The target is an ECF sigma factor, or possibly one domain of it.

Target sequence: MPMNTKSCTGSKHPGVRKLQRLLNSRRRMKDIESHLQRLEVEAQDERSSTPEQQLNLNTAQRDLNNEFRTLSKERYELWTLICKMPNDIERTFLENRYYFGMSMKEVIEDMNYSEAQIYNIQRNAVKSFCQVFSKNK

Starting binder sequence: MSEEELSKLTDEELDELFREYAKKFRELGEEAGLPKRQVEEMISMIRMALKSRSPAAVQLYADAFADIVEEYLERR

Backbone model:
């Protein structure tokens, strides 16, 4: 990724880390959903119905459910901060790239800007978000 | 909702159930002041969970949405 946070902005900034978590969280939530569906099938299998097996399944299901709910709350909190940004173009970029998890290629095609323009928008959007994030901590 | 109940629904009944969830999510989201795009994303997730006929997934998204609504209402 040509705009890896390590190369353009302070990748260790708390706001940048939160955007990276936001970017990854959509996929993780879908992975959790898929895992829970598999555990659901396993829990119905009578061959796997020992008390110990049921306890292990229940524990795994609870832990995944808790992670999913935590991720969902973090995503909405960060999206609320993105919604506070005054620049419409920068806000749309952050939503597409980080909240919805679109690749840079997909964002370039969707927003109808040149590649160079999108990378400039990204740099400015991340900087602006970090300022909003710092003021709201 | 139980696995037996969800697995027995026709496609039409499933669509009706989805519309009930969507209506409720929109009402609660508007009341809580949630961004409209955020509410619509959760509605999309519930639709996929219903299409897969997974009660665990439906409950997962419904509980997650309710948590968010509750938090936003407490902030008002």
């Amino acid at each position: 990724m040509p705009m890896n946070t390590k190369s353009c902005t302070g990748s260790k900034h708390p706001g940048v880390r939160k955007l990276q978590r936001l970017l990854n969280s959509r996929r993780r939530m879908k992975d959790i959903e898929s895992h829970l569906q598999r555990l659901e099938v396993e829990a119905q299998d009578e061959r796997s119905s020992t008390p110990e097996q049921q306890l292990n399944l229940n524990t795994a299901q609870r832990d995944l459910n808790n992670e999913f709910r935590t991720l969902s709350k973090e995503r909405y909190e960060l999206w609320t901060l993105i919604c506070k940004m005054p620049n419409d173009i920068e806000r749309t970029f952050l939503e597409n790239r980080y909240y919805f998890g679109m690749s840079m290629k997909e964002v370039i095609e969707d927003m109808n800007y040149s590649e160079a323009q999108i990378y400039n928008i990204q740099r400015n959007a991340v900087k602006s978000f970090c300022q909003v994030f710092s003021k709201n901590k | 909702m139980s696995e037996e109940e969800l697995s027995k629904l026709t496609d039409e009944e499933l669509d009706e159930l989805f519309r009930e969830y969507a209506k409720k999510f929109r009402e609660l989201g508007e009341e809580a002041g949630l961004p409209k795009r955020q509410v619509e994303e959760m509605i999309s997730m519930i639709r996929m969970a219903l299409k897969s006929r997974s009660p665990a997934a439906v409950q997962l998204y419904a509980d997650a949405f309710a948590d968010i609504v509750e938090e936003y209402l407490e902030r008002r």

All structures and outcomes described here are model predictions, and none comes from an experiment.

Trial 1, L60F+Y61L+Y72F, underperforms the starting design in silico. Originally, binder L60 rests against target L36, N65 and F68, while binder Y61 and Y72 hydrogen-bond to target E33 and T80, respectively. The variant has no reliable placement. Losing the tyrosine hydroxyls or crowding position 60 could each be responsible.

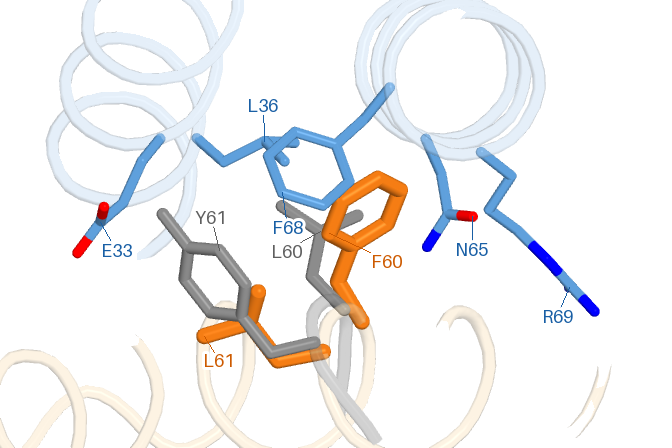
L60F+Y61L laid onto the earlier pose near target E33, L36, N65 and F68, with old side chains gray, new ones orange and target residues blue. Only one of the repeated predictions is pictured each time, with dashes for its possible hydrogen bonds; the discussion ignores those that don't recur across predictions.

In trial 2, Q38Y+S54N+Y61H outperforms the start in silico by a wide margin and becomes the baseline. Y38, in binder helix 2, lies against target Y76 and W79 as the glutamine did, though without its backbone hydrogen bond. Loop residue N54 still touches target Q37 but lacks the serine's bond to E40, and H61 preserves the bond to target E33. An aromatic ring may suit the aromatic patch better, but the substitutions share the credit.

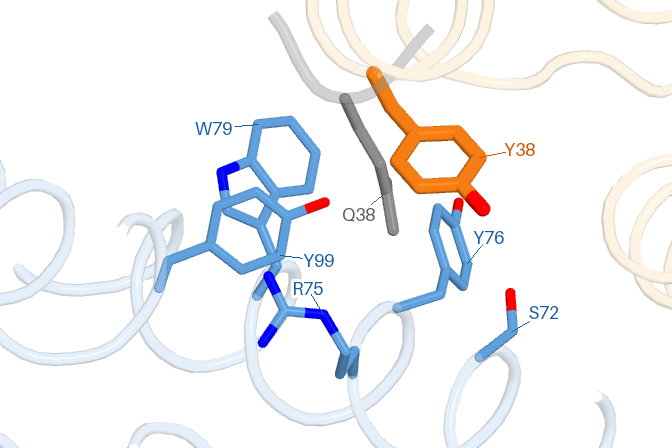
Q38Y beside target Y76, W79 and Y99.

Trial 3 makes Y38W, which underperforms badly in silico. The tyrosine's packing against target Y76 and W79 gives way to an uncertain pose, perhaps because the larger indole does not fit.

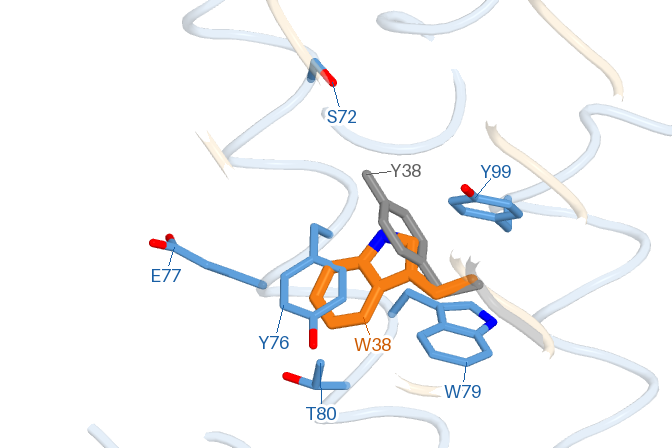
Y38W laid onto the earlier pose near target Y76, W79 and Y99.

N54Y, in trial 4, also underperforms heavily in silico. The asparagine touches target Q37, whereas the tyrosine variant cannot be placed with confidence. This loop position may have little room for a large side chain.

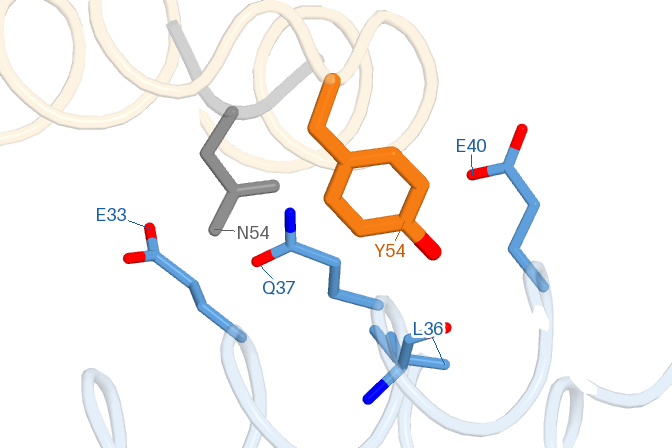
N54Y near target E33, Q37 and E40.

Trial 5, H61Y+A64F+R75L, underperforms the baseline in silico. The binder sits differently: Y61 hydrogen-bonds to target N65 instead of E33, F64 touches target S72 as well as F68, and L75 meets target Y76, W79 and C83 where the arginine had no stable partner. Added hydrophobic contact does not guarantee a better design.

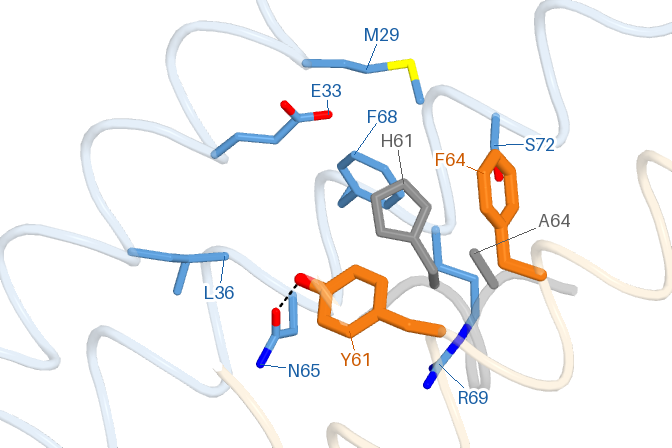
H61Y+A64F near target E33, N65, F68 and S72.

With E71R in trial 6, the design underperforms in silico. Binder E71 forms a salt bridge with target K73 but lies near target E77, so reversing its charge could relieve repulsion at the cost of an attraction. Instead the pose changes, and the arginine lands against target C83.

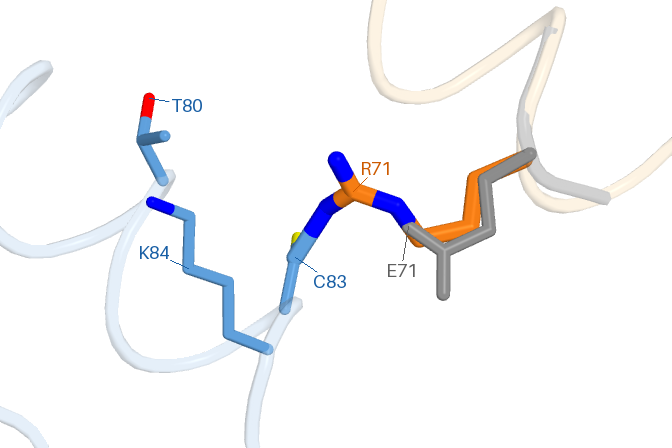
E71R near target T80, C83 and K84, with the old binder laid onto the new pose.

Trial 7 brings N54K+A57Y+L60I, which underperforms severely in silico. In the baseline, binder N54 touches target Q37, A57 touches target E33, and L60 nestles among target E33, L36, N65 and F68. No dependable pose remains to show which change is at fault.

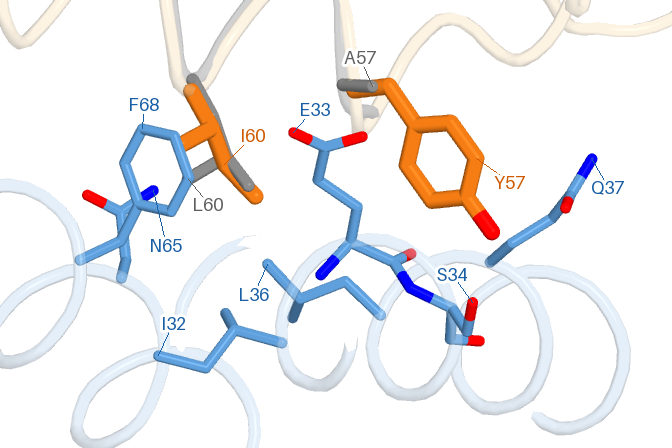
L60I and A57Y laid onto the earlier pose near target E33, L36, Q37 and F68.

In trial 8, D67L underperforms by a large margin in silico. D67, in binder helix 3, forms a salt bridge with target R69. Leucine cannot pair with that charge, and the predicted placement becomes unreliable, suggesting that the bridge helps position the helix.

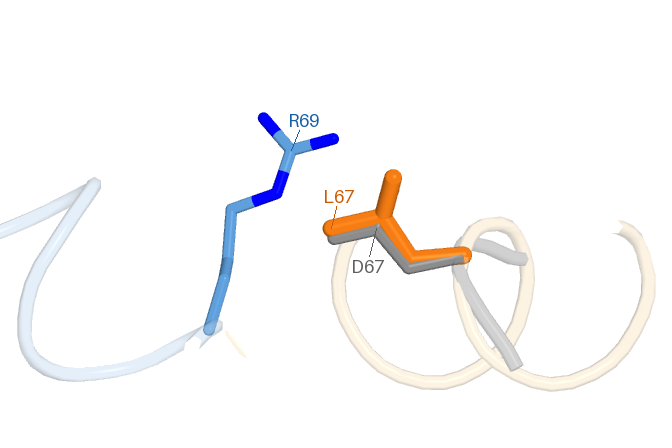
D67L laid onto the earlier pose beside target R69.

M48E+A57R outperforms the baseline in silico in trial 9, and both substitutions carry forward. Binder position 48 has no consistent target contact before or after. R57 keeps the alanine's contact with target E33 and adds a salt bridge to it. That pairing is the likelier explanation, although it is not tested alone.

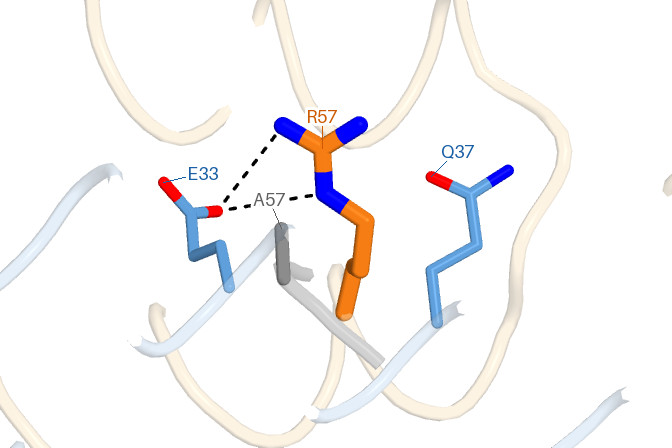
A57R beside target E33 and Q37.

Trial 10, P35D, outperforms in silico and becomes the baseline. The proline, in the binder loop before helix 2, rests on target Y76 and W79. The aspartate stays against W79, hydrogen-bonds to it and adds a backbone hydrogen bond with Y76. Elsewhere, binder E41 bonds to target Y99 and binder R75 pairs with target E77, while binder Y38 leaves W79. The gain plausibly comes from satisfying polar groups on the aromatic patch.

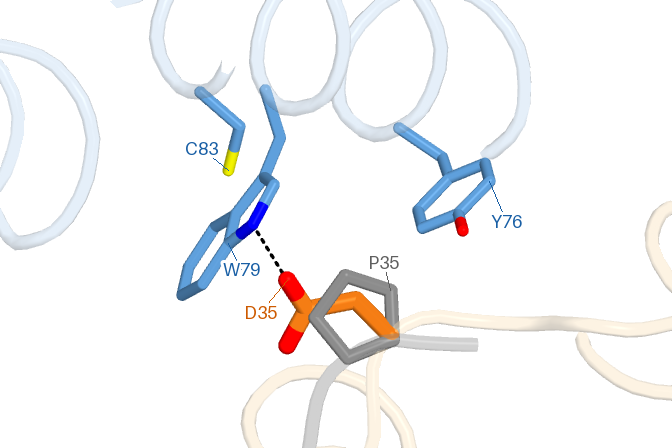
P35D beside target Y76, W79 and C83.

For trial 11 the substitutions are L34G+Y38M, and the design underperforms sharply in silico. Both original residues lean on target Y76. In the shifted pose, G34 only grazes target W79 and C83, and M38 moves to target W79, E95 and Y99. Binder D35 loses its hydrogen bonds and approaches the like-charged target E95. Packing around Y76 may be what holds this end in register.

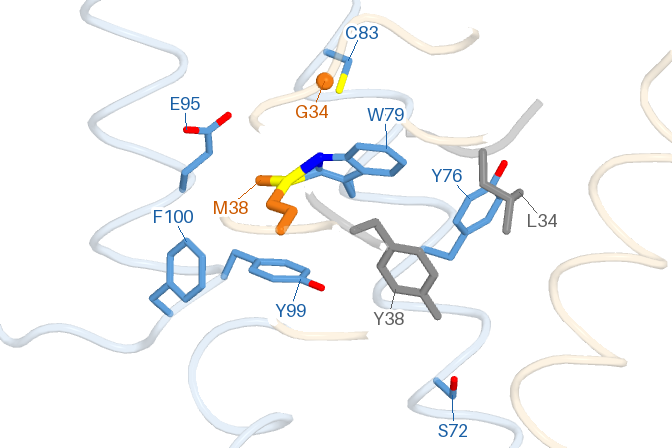
Y38M and L34G near target Y76, W79, E95 and Y99.

Trial 12 tests E41V, which outperforms the baseline in silico and is kept. The helix 2 glutamate has a salt bridge to target R26 and a hydrogen bond to target Y99. Valine gives up both and packs against Y99 and F100. Binder Y38 now bonds to Y99 and returns to target W79, and binder Y72 bonds to target E77. A compact nonpolar side chain seems to suit these rings better than a charged one.

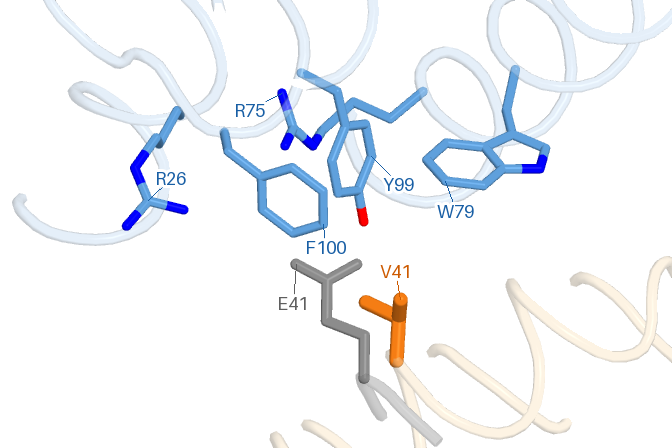
E41V near target R26, Y99 and F100.

Y38I, in trial 13, performs on a par with the baseline in silico, so the tyrosine stays. Isoleucine still contacts target Y76, W79 and Y99, although the hydrogen bond to Y99 and binder V41's contact with it disappear. In this background, neither the ring nor the hydroxyl of Y38 appears essential.

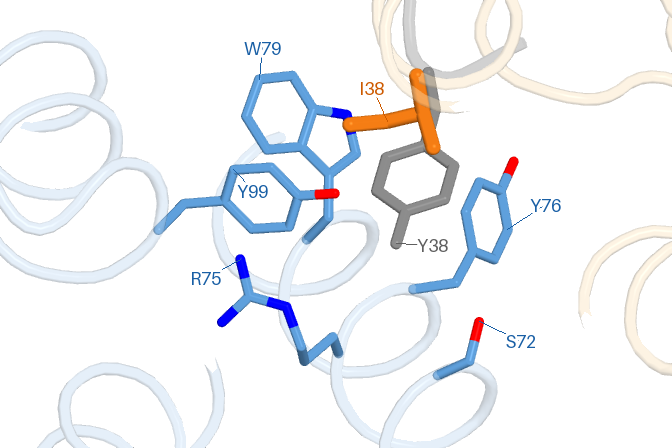
Y38I beside target Y76, W79 and Y99.

In trial 14, L60A+A64N underperforms drastically in silico. Binder L60 and A64 both cover target F68, with L60 also touching N65, and the variant has no trustworthy pose. Shrinking one side chain and making the other polar probably spoils this nonpolar contact, though their effects cannot be separated.

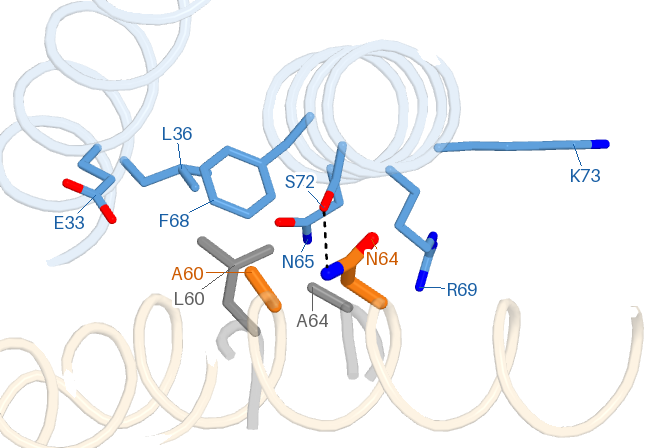
L60A+A64N near target L36, N65 and F68.

Trial 15, Y38L+D67N, greatly underperforms in silico. L38 packs against the same target rings as the tyrosine, without the bond to Y99. N67 touches target R69 but forms no salt bridge, and binder D63 loses its own bridge to R69. Since isoleucine is tolerated at 38 and D67L alone is costly, the lost charge is the stronger suspect.

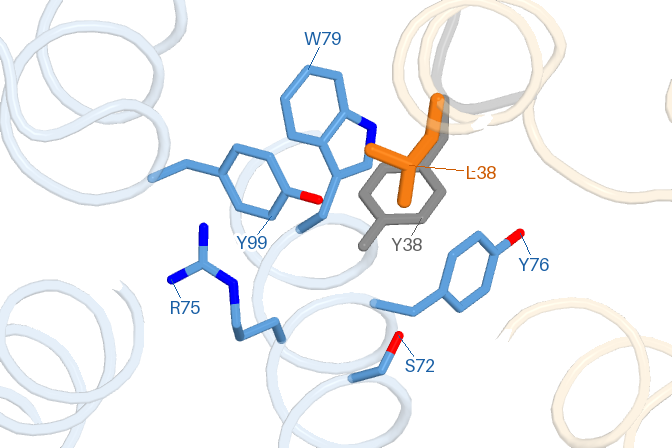
Y38L beside target Y76, W79 and Y99.

R57Y+D67Q+R75N, in trial 16, underperforms by a wide margin in silico. The original residues form salt bridges with target E33, R69 and E77, respectively. Y57 packs against E33 and hydrogen-bonds to target Q37, Q67 hydrogen-bonds to R69, and N75 has no lasting partner. Neutral contacts apparently do not replace the charge pairs, though no single loss can be blamed.

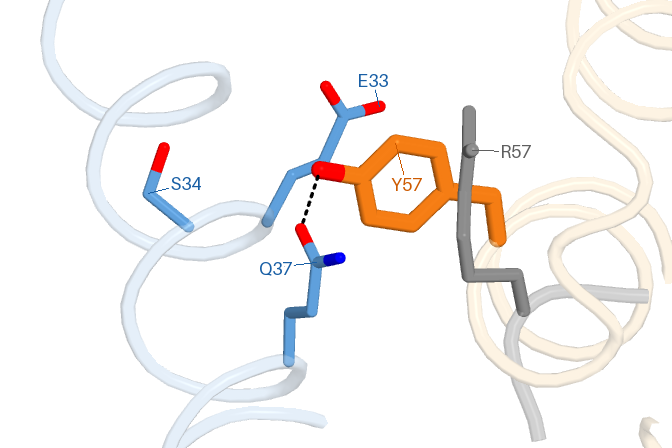
R57Y near target E33, S34 and Q37.

The best design overall is that of trial 12, which carries P35D+Q38Y+E41V+M48E+S54N+A57R+Y61H. It far outperforms the start in silico and has a confidently predicted interface.

Final binder sequence: MSEEELSKLTDEELDELFREYAKKFRELGEEAGLDKRYVEVMISMIREALKSRNPARVQLHADAFADIVEEYLERR

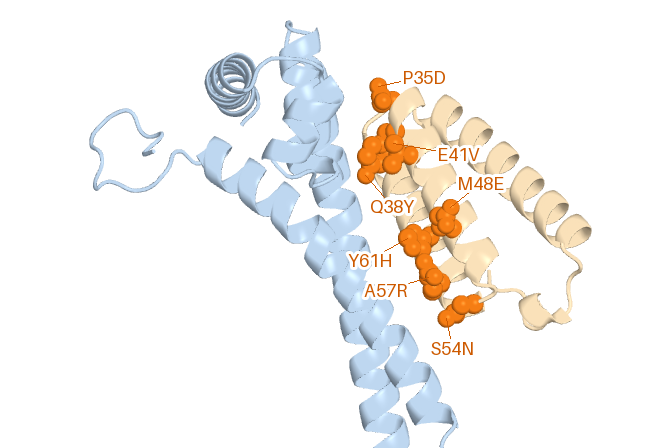
The final complex, with the target pale blue, the binder pale orange and side chains that differ from the start as orange spheres.

On the target's aromatic patch of Y76, W79, Y99 and F100, the predictions favor fitted nonpolar side chains from the binder: tyrosine or isoleucine at 38 and valine at 41, with L34 retained beside them. They also favor aspartate at binder position 35, hydrogen-bonding to W79. Over target F68, the preferred designs keep binder L60 and A64, with H61 bonding to target E33.

Around these patches, the predictions favor complementary charge, most clearly binder D67 against target R69. Binder R57 against target E33, R75 against target E77 and R37 against target E95 fit the same pattern, with less direct evidence. They disfavor tryptophan at binder position 38, tyrosine in place of the small polar residue at 54, arginine at 71, and every uncharged replacement tried at 67.